# Shaping a minibinder against YheE

The target was YheE from Bacillales, or possibly one domain of it: MLMHFQFKPLFENKNIPGWNFSFYHKKQRYTGVYHQTGKIEWTTNTPEQEDLEALTSQVHELMLFHVYE

The starting design was a minibinder of 81 residues: PSKKERKIEAIIKRKKRVLALLISIVINNFADALQNPEFAGGLSPEQLLQKAIREIKEHIDRAPDQLERQVLRVLEEEDNN

Co-folded model of the target and the binder:
């Protein structure tokens, strides 16, 4: 379960989709970019394989909730 | 069940899952802030608790309107059938 999820627009123009996000998991900070297509690009660290699917799914749901709902 | 009913059931099921995720994150953030001052934002333990309670209430209070908008979109999407 991720903690301290934050996001901000990638571009100053809020009409242009794309978001920087950050969170903590097991005391490690992860950052990335959530694209309009739903693709996630990890920028600082890539989560370990065992956690990758769960963390990717949680980021997807949170971005859908905050941006599209 | 009709096609529209199945879509609405899927929306409801997802909404329940996402709400549980949001509340779980609020609780985990509260617990972490109690142990790690850098995440407390200068708030006392009592203030952190009240913040967590308020955030949970906000998620619950927003859920009906969000559900209504999603359901209405499905009903309007298939109007051309």
């Amino acid at each position: 379960m991720l903690m301290h999820f934050q996001f901000k627009p990638l571009f100053e123009n809020k009409n242009i989709p794309g978001w920087n996000f950050s969170f903590y998991h097991k005391k490690q900070r992860y950052t990335g970019v959530y694209h309009q297509t739903g693709k996630i690009e990890w920028t600082t660290n890539t989560p370990e394989q065992e956690d990758l699917e769960a963390l990717t799914s949680q980021v997807h749901e949170l971005m859908l909730f905050h941006v599209y709902e | 069940p009709s096609k529209k009913e199945r879509k609405i059931e899927a929306i409801i099921k997802r909404k329940k899952r996402v709400l549980a995720l949001l509340i779980s994150i609020v609780i985990n953030n509260f617990a972490d802030a109690l142990q790690n001052p850098e995440f407390a934002g200068g708030l006392s333990p009592e203030q952190l608790l009240q913040k967590a309670i308020r955030e949970i209430k906000e998620h619950i209070d927003r859920a009906p309107d969000q559900l209504e908008r999603q359901v209405l979109r499905v009903l309007e999407e298939e109007d051309n059938n």

The site joined two parts of the target. One was its N-terminal segment, Met1 to Phe5, with Tyr24 on a nearby strand. The other was a helix bearing Glu61, Leu62, Phe65 and His66, followed by the terminal Glu69. The binder laid its first helix across both, and a loop reached toward the target's His4 and Tyr24.

Every structure and binding outcome we will look at came from computation, and none was measured.

## Around the target's His4

We begin in the binder's first helix, where p.Asn29Asp brought a predicted gain over the starting design and was kept. Both asparagine and aspartate lay against target His4 and hydrogen-bonded to its backbone, so the contacts did not explain the difference. The two have nearly the same shape, and a negative charge may simply have been welcome beside the histidine.

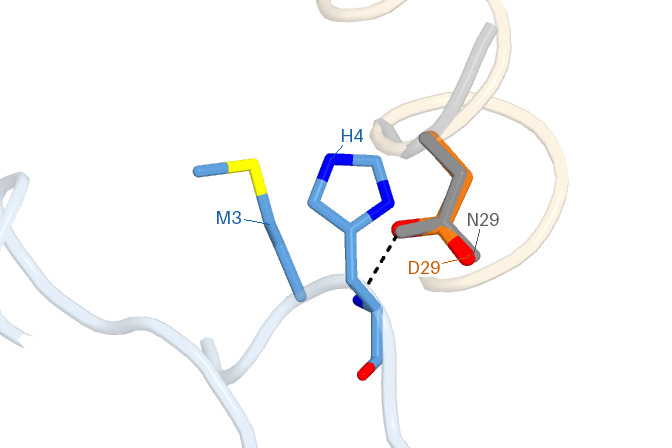
The edit p.Asn29Asp, with the old side chain in gray, the new one in orange, and target Met3 and His4 in blue. The close-ups each come from a single predicted structure, whose polar contacts are dashed; only those that persist from model to model count as bonds in the text.

One turn along, p.Asp32Leu caused a large predicted loss against the best design so far. The aspartate had rested against target Met3 and His4 and formed a hydrogen bond with His4. With leucine, the binder could not be placed reliably. A leucine side chain cannot make that bond, which may have been part of the trouble, and Asp32 stayed.

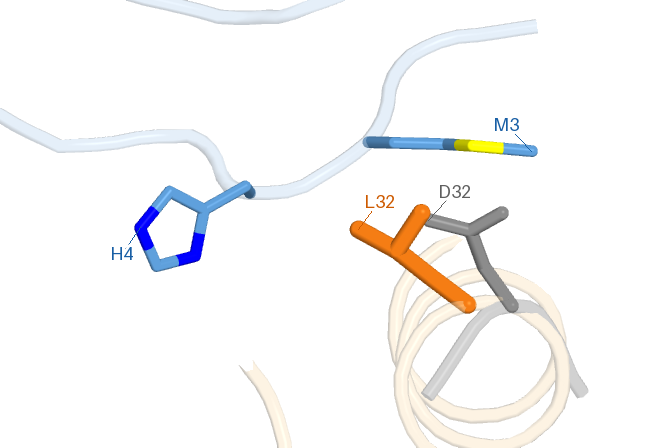
The edit p.Asp32Leu beside target Met3 and His4.

In the binder's loop, the next step was p.Phe39Ser, and the predicted loss was again large. The phenylalanine had touched both His4 and Tyr24 of the target, while the serine variant gave no trustworthy arrangement of the complex. A small polar group probably could not replace a broad ring against two aromatic neighbours, so Phe39 remained.

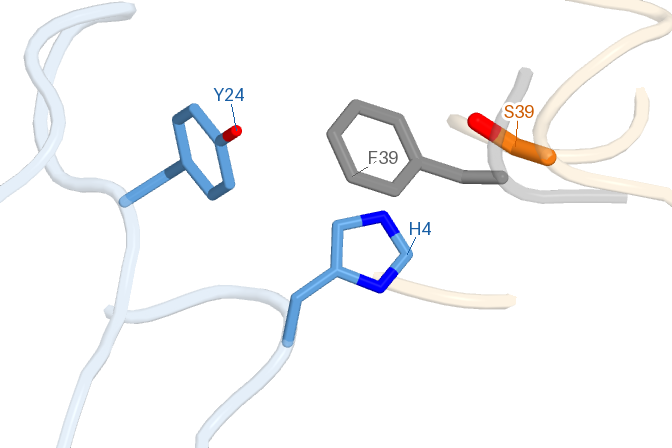
The edit p.Phe39Ser with target His4 and Tyr24.

## The target's helix and the binder's framework

Back in the first helix, p.Leu22Ala produced a predicted gain and was carried forward. Alanine still touched target Phe65, as leucine had, but its surroundings changed. Binder Leu19 and Gln66 now met Phe65 too, and Gln66 hydrogen-bonded to its backbone. In exchange, binder Arg14 lost its salt bridge to target Glu61, and binder Ile25 and Asn28 let go of target Met1 and Met3, respectively. My reading is that the smaller side chain let Phe65 settle between the binder's helices.

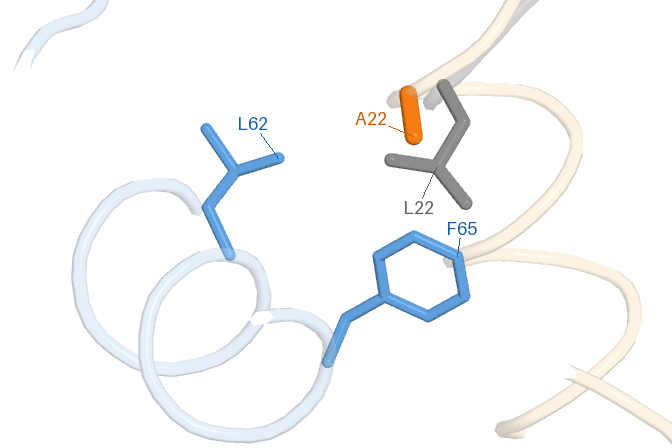
The edit p.Leu22Ala facing target Leu62 and Phe65.

A predicted gain also followed p.Pro37Ala, in the binder's loop, and the edit joined the best design so far. Neither residue made lasting contact with the target, although binder Val18 newly reached target Leu62. Removing proline frees the backbone, but any such effect would have been indirect, and the contacts left the cause open.

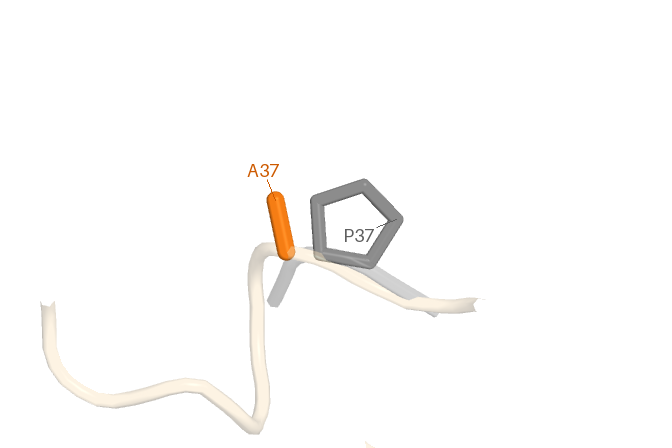
The edit p.Pro37Ala, with no target residue near enough to draw.

In the binder's second helix, p.Pro64Val gave a predicted gain and was adopted. This position also stayed clear of the target before and after. Its neighbour Ala63, however, came against target Phe65, while binder Val18 and Gln70 stopped resting on target Leu62 and Glu69, respectively. Proline lacks the backbone hydrogen that helices use for bonding, so replacing it may have made this helix more regular.

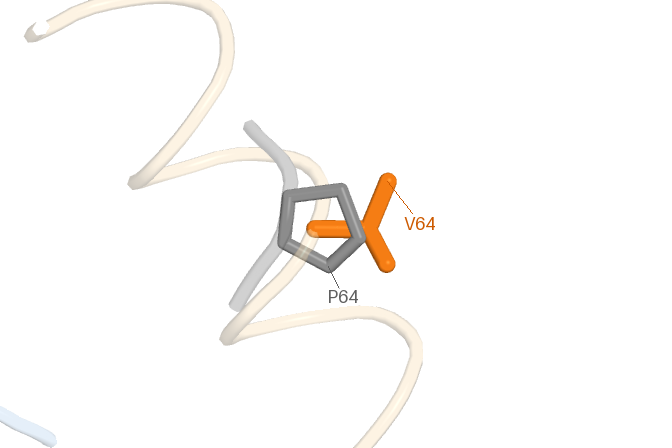
The edit p.Pro64Val, with no target residue within drawing range.

Then came p.Ala22Tyr, a large predicted loss. Alanine had touched only target Phe65. Tyrosine reached target Leu62 and His66 as well, hydrogen-bonding to His66 and to the backbone of Leu62. Yet binder Lys15 lost its salt bridge to target Glu69, and binder Gln66 lost its hold on the same residue. Notice that a side chain can add contacts of its own while the interface suffers, here perhaps because the ring wedged the partners apart. Ala22 was retained.

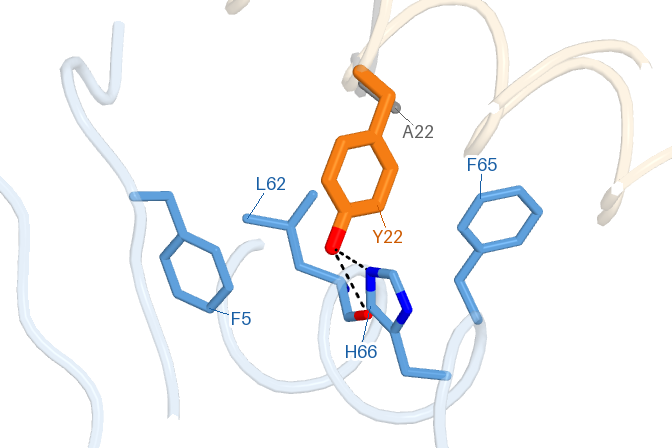
The edit p.Ala22Tyr among target Phe5, Leu62, Phe65 and His66.

A turn earlier in that helix, p.Val18Ile left the prediction essentially unchanged. Isoleucine preserved valine's contacts with target Glu61 and Phe65 and added Leu62. There seemed to be room for another carbon but little reward for it, and the design kept valine.

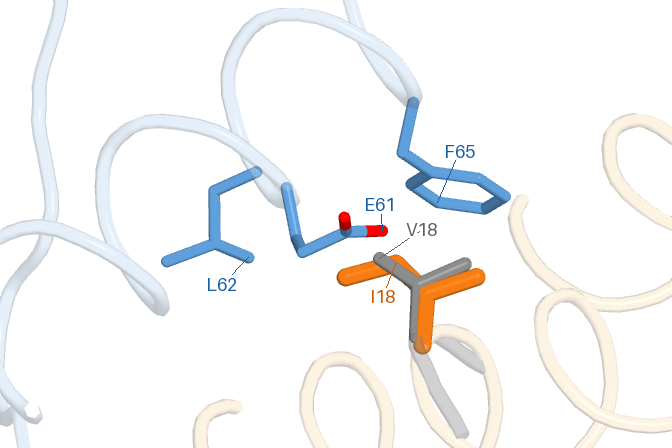
The edit p.Val18Ile against target Glu61, Leu62 and Phe65.

## The target's Met3, His4 and Tyr24

The next step repeated p.Asp32Leu on the updated design, and the result was a predicted loss. This time the complex could be inspected. Leucine still touched target Met3, but the aspartate's contact and hydrogen bond with His4 were gone. Binder Asp29 also stopped leaning on His4, and binder Phe39 parted from target Tyr24. Asp32, which stayed, apparently helped to organize this whole corner.

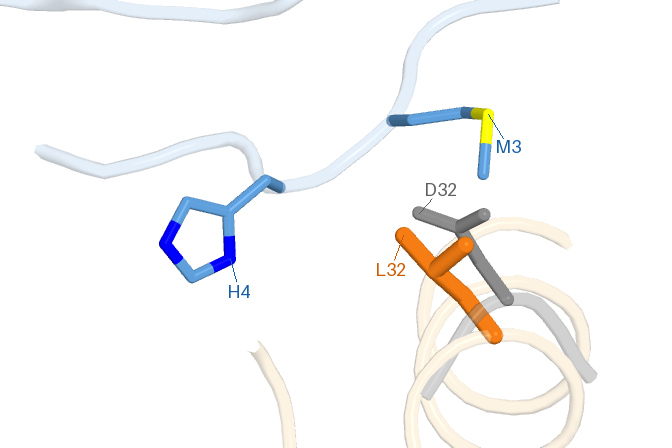
The edit p.Asp32Leu, shown with target Met3 and His4.

Nearby, p.Asp29Glu led to a large predicted loss and was dropped. Glutamate made the same contact with target His4 and the same bond to its backbone, so the contacts offered no explanation. Charge alone was evidently not enough. Perhaps the longer chain had to strain to fit where asparagine and aspartate sat easily.

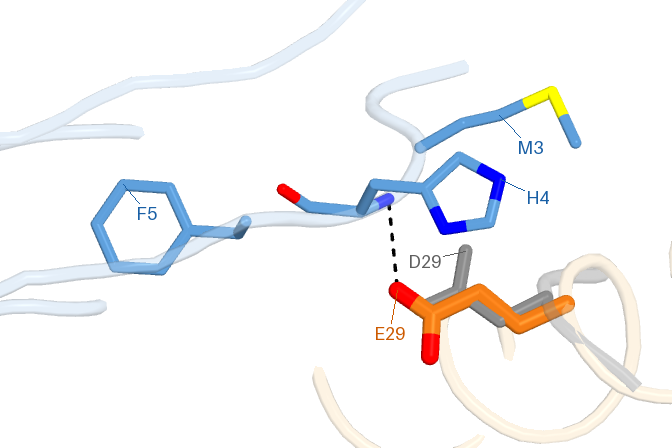
The edit p.Asp29Glu alongside target Met3, His4 and Phe5.

For p.Phe39Leu, in the loop, the outcome was a predicted loss. Leucine kept the contact with target His4 but missed Tyr24, and binder Asp32 no longer nestled against His4. Taken with the serine result, this suggested that a hydrophobic side chain did part of the job, while spanning both target rings took the phenylalanine, which was kept.

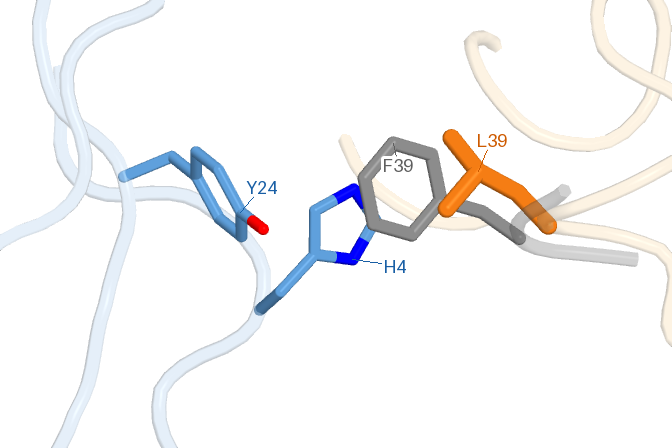
The edit p.Phe39Leu near target His4 and Tyr24.

## Around the target's Phe65 and Glu69

In the first helix, p.Ala22Gln ended in a large predicted loss and was set aside. Alanine had sat against target Phe65, but the glutamine variant had no dependable placement to compare. Leucine, tyrosine and glutamine had now all fared worse than alanine. That pointed to limited space, where bulk carrying a polar group was especially costly.

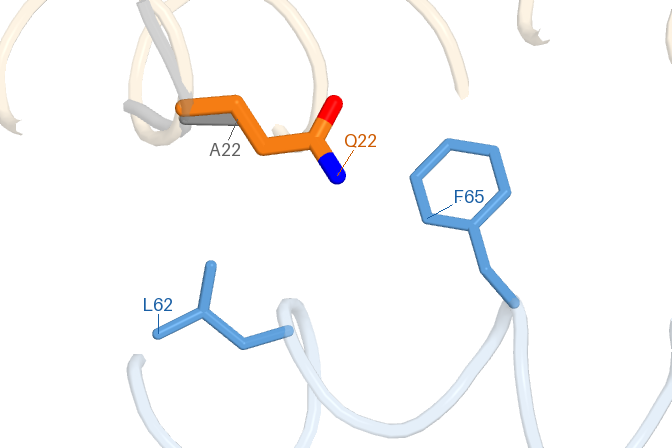
The edit p.Ala22Gln next to target Leu62 and Phe65.

On the second helix, p.Gln70Leu made no appreciable difference to the prediction. Glutamine had hydrogen-bonded to target Glu69, which leucine only grazed. Binder Ala63 also left target Phe65, and binder Gln66 lost its bond to the Glu69 backbone. These contacts may have been worth little, as is common for polar bonds exposed to water. The best design so far kept Gln70.

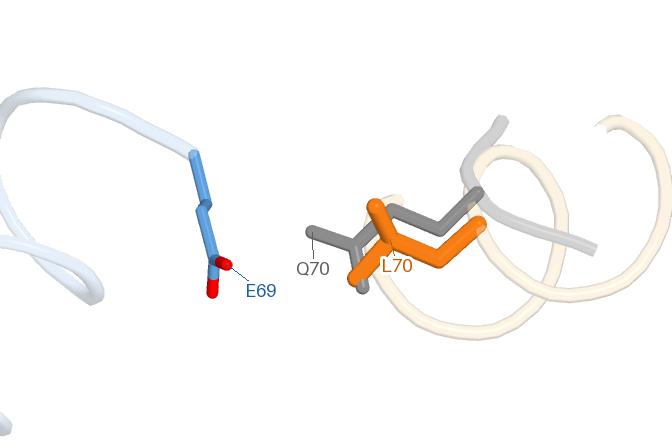
The edit p.Gln70Leu beside target Glu69.

With p.Val18Tyr, in the first helix, came a large predicted loss. Valine had fitted against target Glu61 and Phe65, whereas the tyrosine variant's position on the target was uncertain. A space that tolerated isoleucine was probably too tight for an aromatic ring, and Val18 stayed.

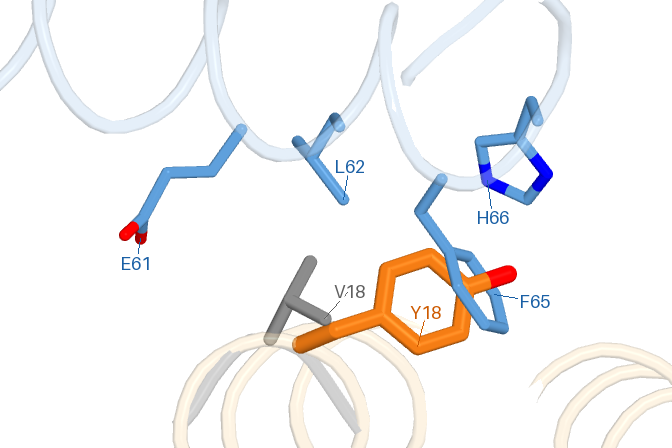
The edit p.Val18Tyr, laid onto the earlier design's pose, with target Glu61, Leu62, Phe65 and His66.

## The target's N-terminal segment and the binder's loop

Further along the first helix, p.Ile25Thr resulted in a large predicted loss and was discarded. Isoleucine had bridged the two parts of the site by touching target Leu2 and Leu62. Threonine only brushed those residues and Met1, and binder Ala63 lost contact with target Phe65. Being smaller and more polar, threonine likely left this hydrophobic patch poorly covered.

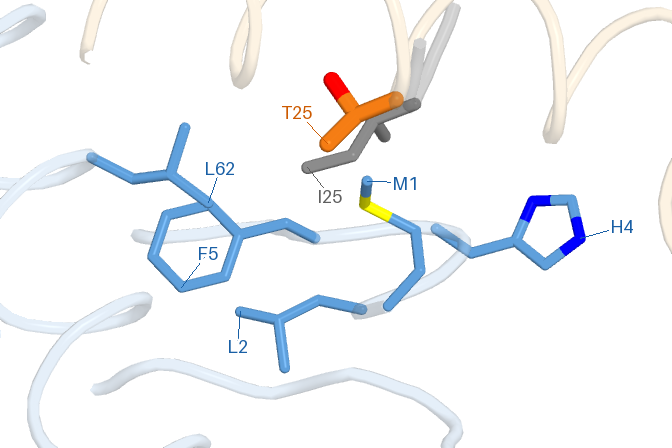
The edit p.Ile25Thr among target Met1, Leu2, His4, Phe5 and Leu62.

The following step, p.Asp32Gln, registered a predicted loss. Like aspartate, glutamine touched target Met3 and His4 and hydrogen-bonded to His4, although binder Phe39 slipped away from target Tyr24. So the hydrogen bond was not the whole story. Aspartate's charge or short reach may have mattered too, and it remained in place.

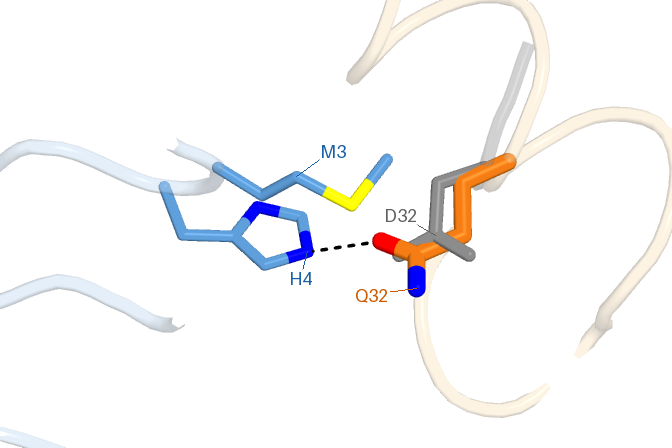
The edit p.Asp32Gln with target Met3 and His4.

Next was p.Ile25Trp, for which the predicted loss was large. Where isoleucine had fitted against target Leu2 and Leu62, tryptophan yielded no convincing complex and was not kept. It is hydrophobic, but its double ring was presumably too big for the space.

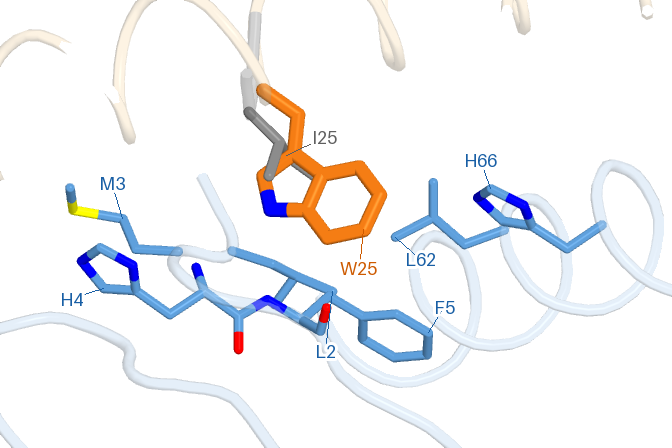
The edit p.Ile25Trp amid target Leu2, Met3, His4, Phe5, Leu62 and His66.

At the same position, p.Ile25Lys also brought a large predicted loss, and the binder's placement was again unresolved. Lysine would have put a charge where isoleucine met the target's two leucines, and burying a charge without a partner is expensive. Ile25 stayed, seemingly suited to the site in both size and chemistry.

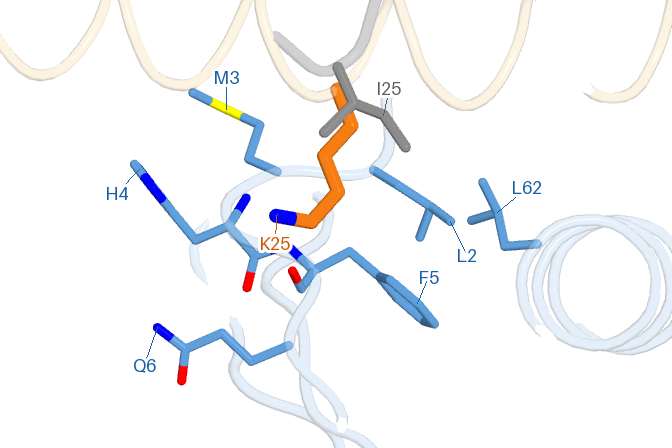
The edit p.Ile25Lys, laid onto the earlier design's pose, with target Leu2 through Gln6 and Leu62.

In the loop, p.Ala37Pro restored the original residue, and the prediction held about level. Neither side chain engaged the target in a sustained way. Alanine was retained, but its earlier predicted gain deserves caution, since it may have depended on the rest of the sequence or reflected variation between predictions.

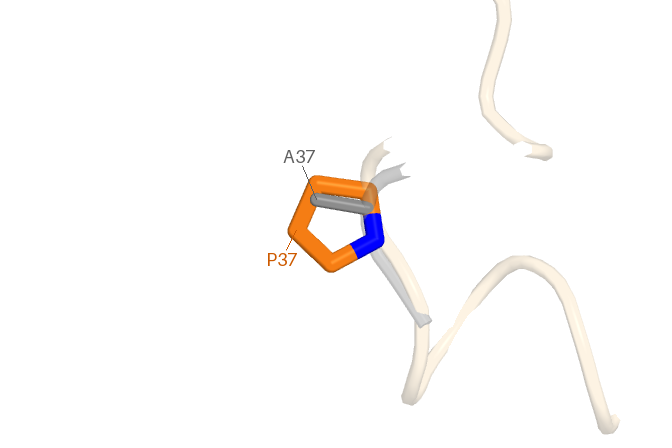
The edit p.Ala37Pro, with no target residue close enough to show.

## The interface as a whole

The best design overall carried p.Leu22Ala + p.Asn29Asp + p.Pro37Ala + p.Pro64Val. It showed a large predicted gain over the start, and its interface was modelled with confidence.

Here is its sequence: PSKKERKIEAIIKRKKRVLALAISIVINDFADALQNAEFAGGLSPEQLLQKAIREIKEHIDRAVDQLERQVLRVLEEEDNN

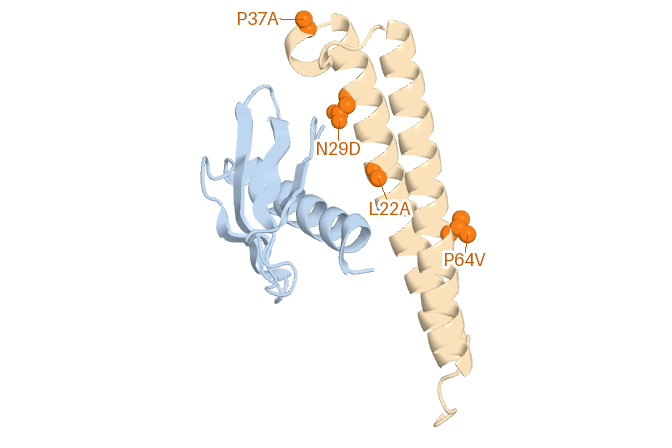
The whole final complex, with the target in pale blue, the binder in pale orange, and side chains that differ from the start as orange spheres.

So what did this target want from a binder? In the middle of the site, the predictions favored hydrophobic side chains of the proper size. That meant alanine at binder position 22 against target Phe65, valine or isoleucine at 18, and isoleucine at 25 across target Leu2 and Leu62. Around target His4, they favored short acidic side chains at binder positions 29 and 32, with phenylalanine at 39 reaching on to target Tyr24.

The binder's second helix enclosed target Phe65 with His59, Arg62, Ala63 and Gln66, and was predicted to do better with valine than proline at 64. Binder Leu21 lay against target Gln58 and Leu62, while binder Lys15 and Arg17 formed salt bridges with target Glu69 and Glu61, respectively. None of these contacting residues was edited, so their individual worth remained untested.

The predictions argued against large aromatic rings at binder positions 18, 22 and 25, polar or charged groups in that hydrophobic centre, longer replacements for Asp29 or Asp32, and giving up the ring of Phe39.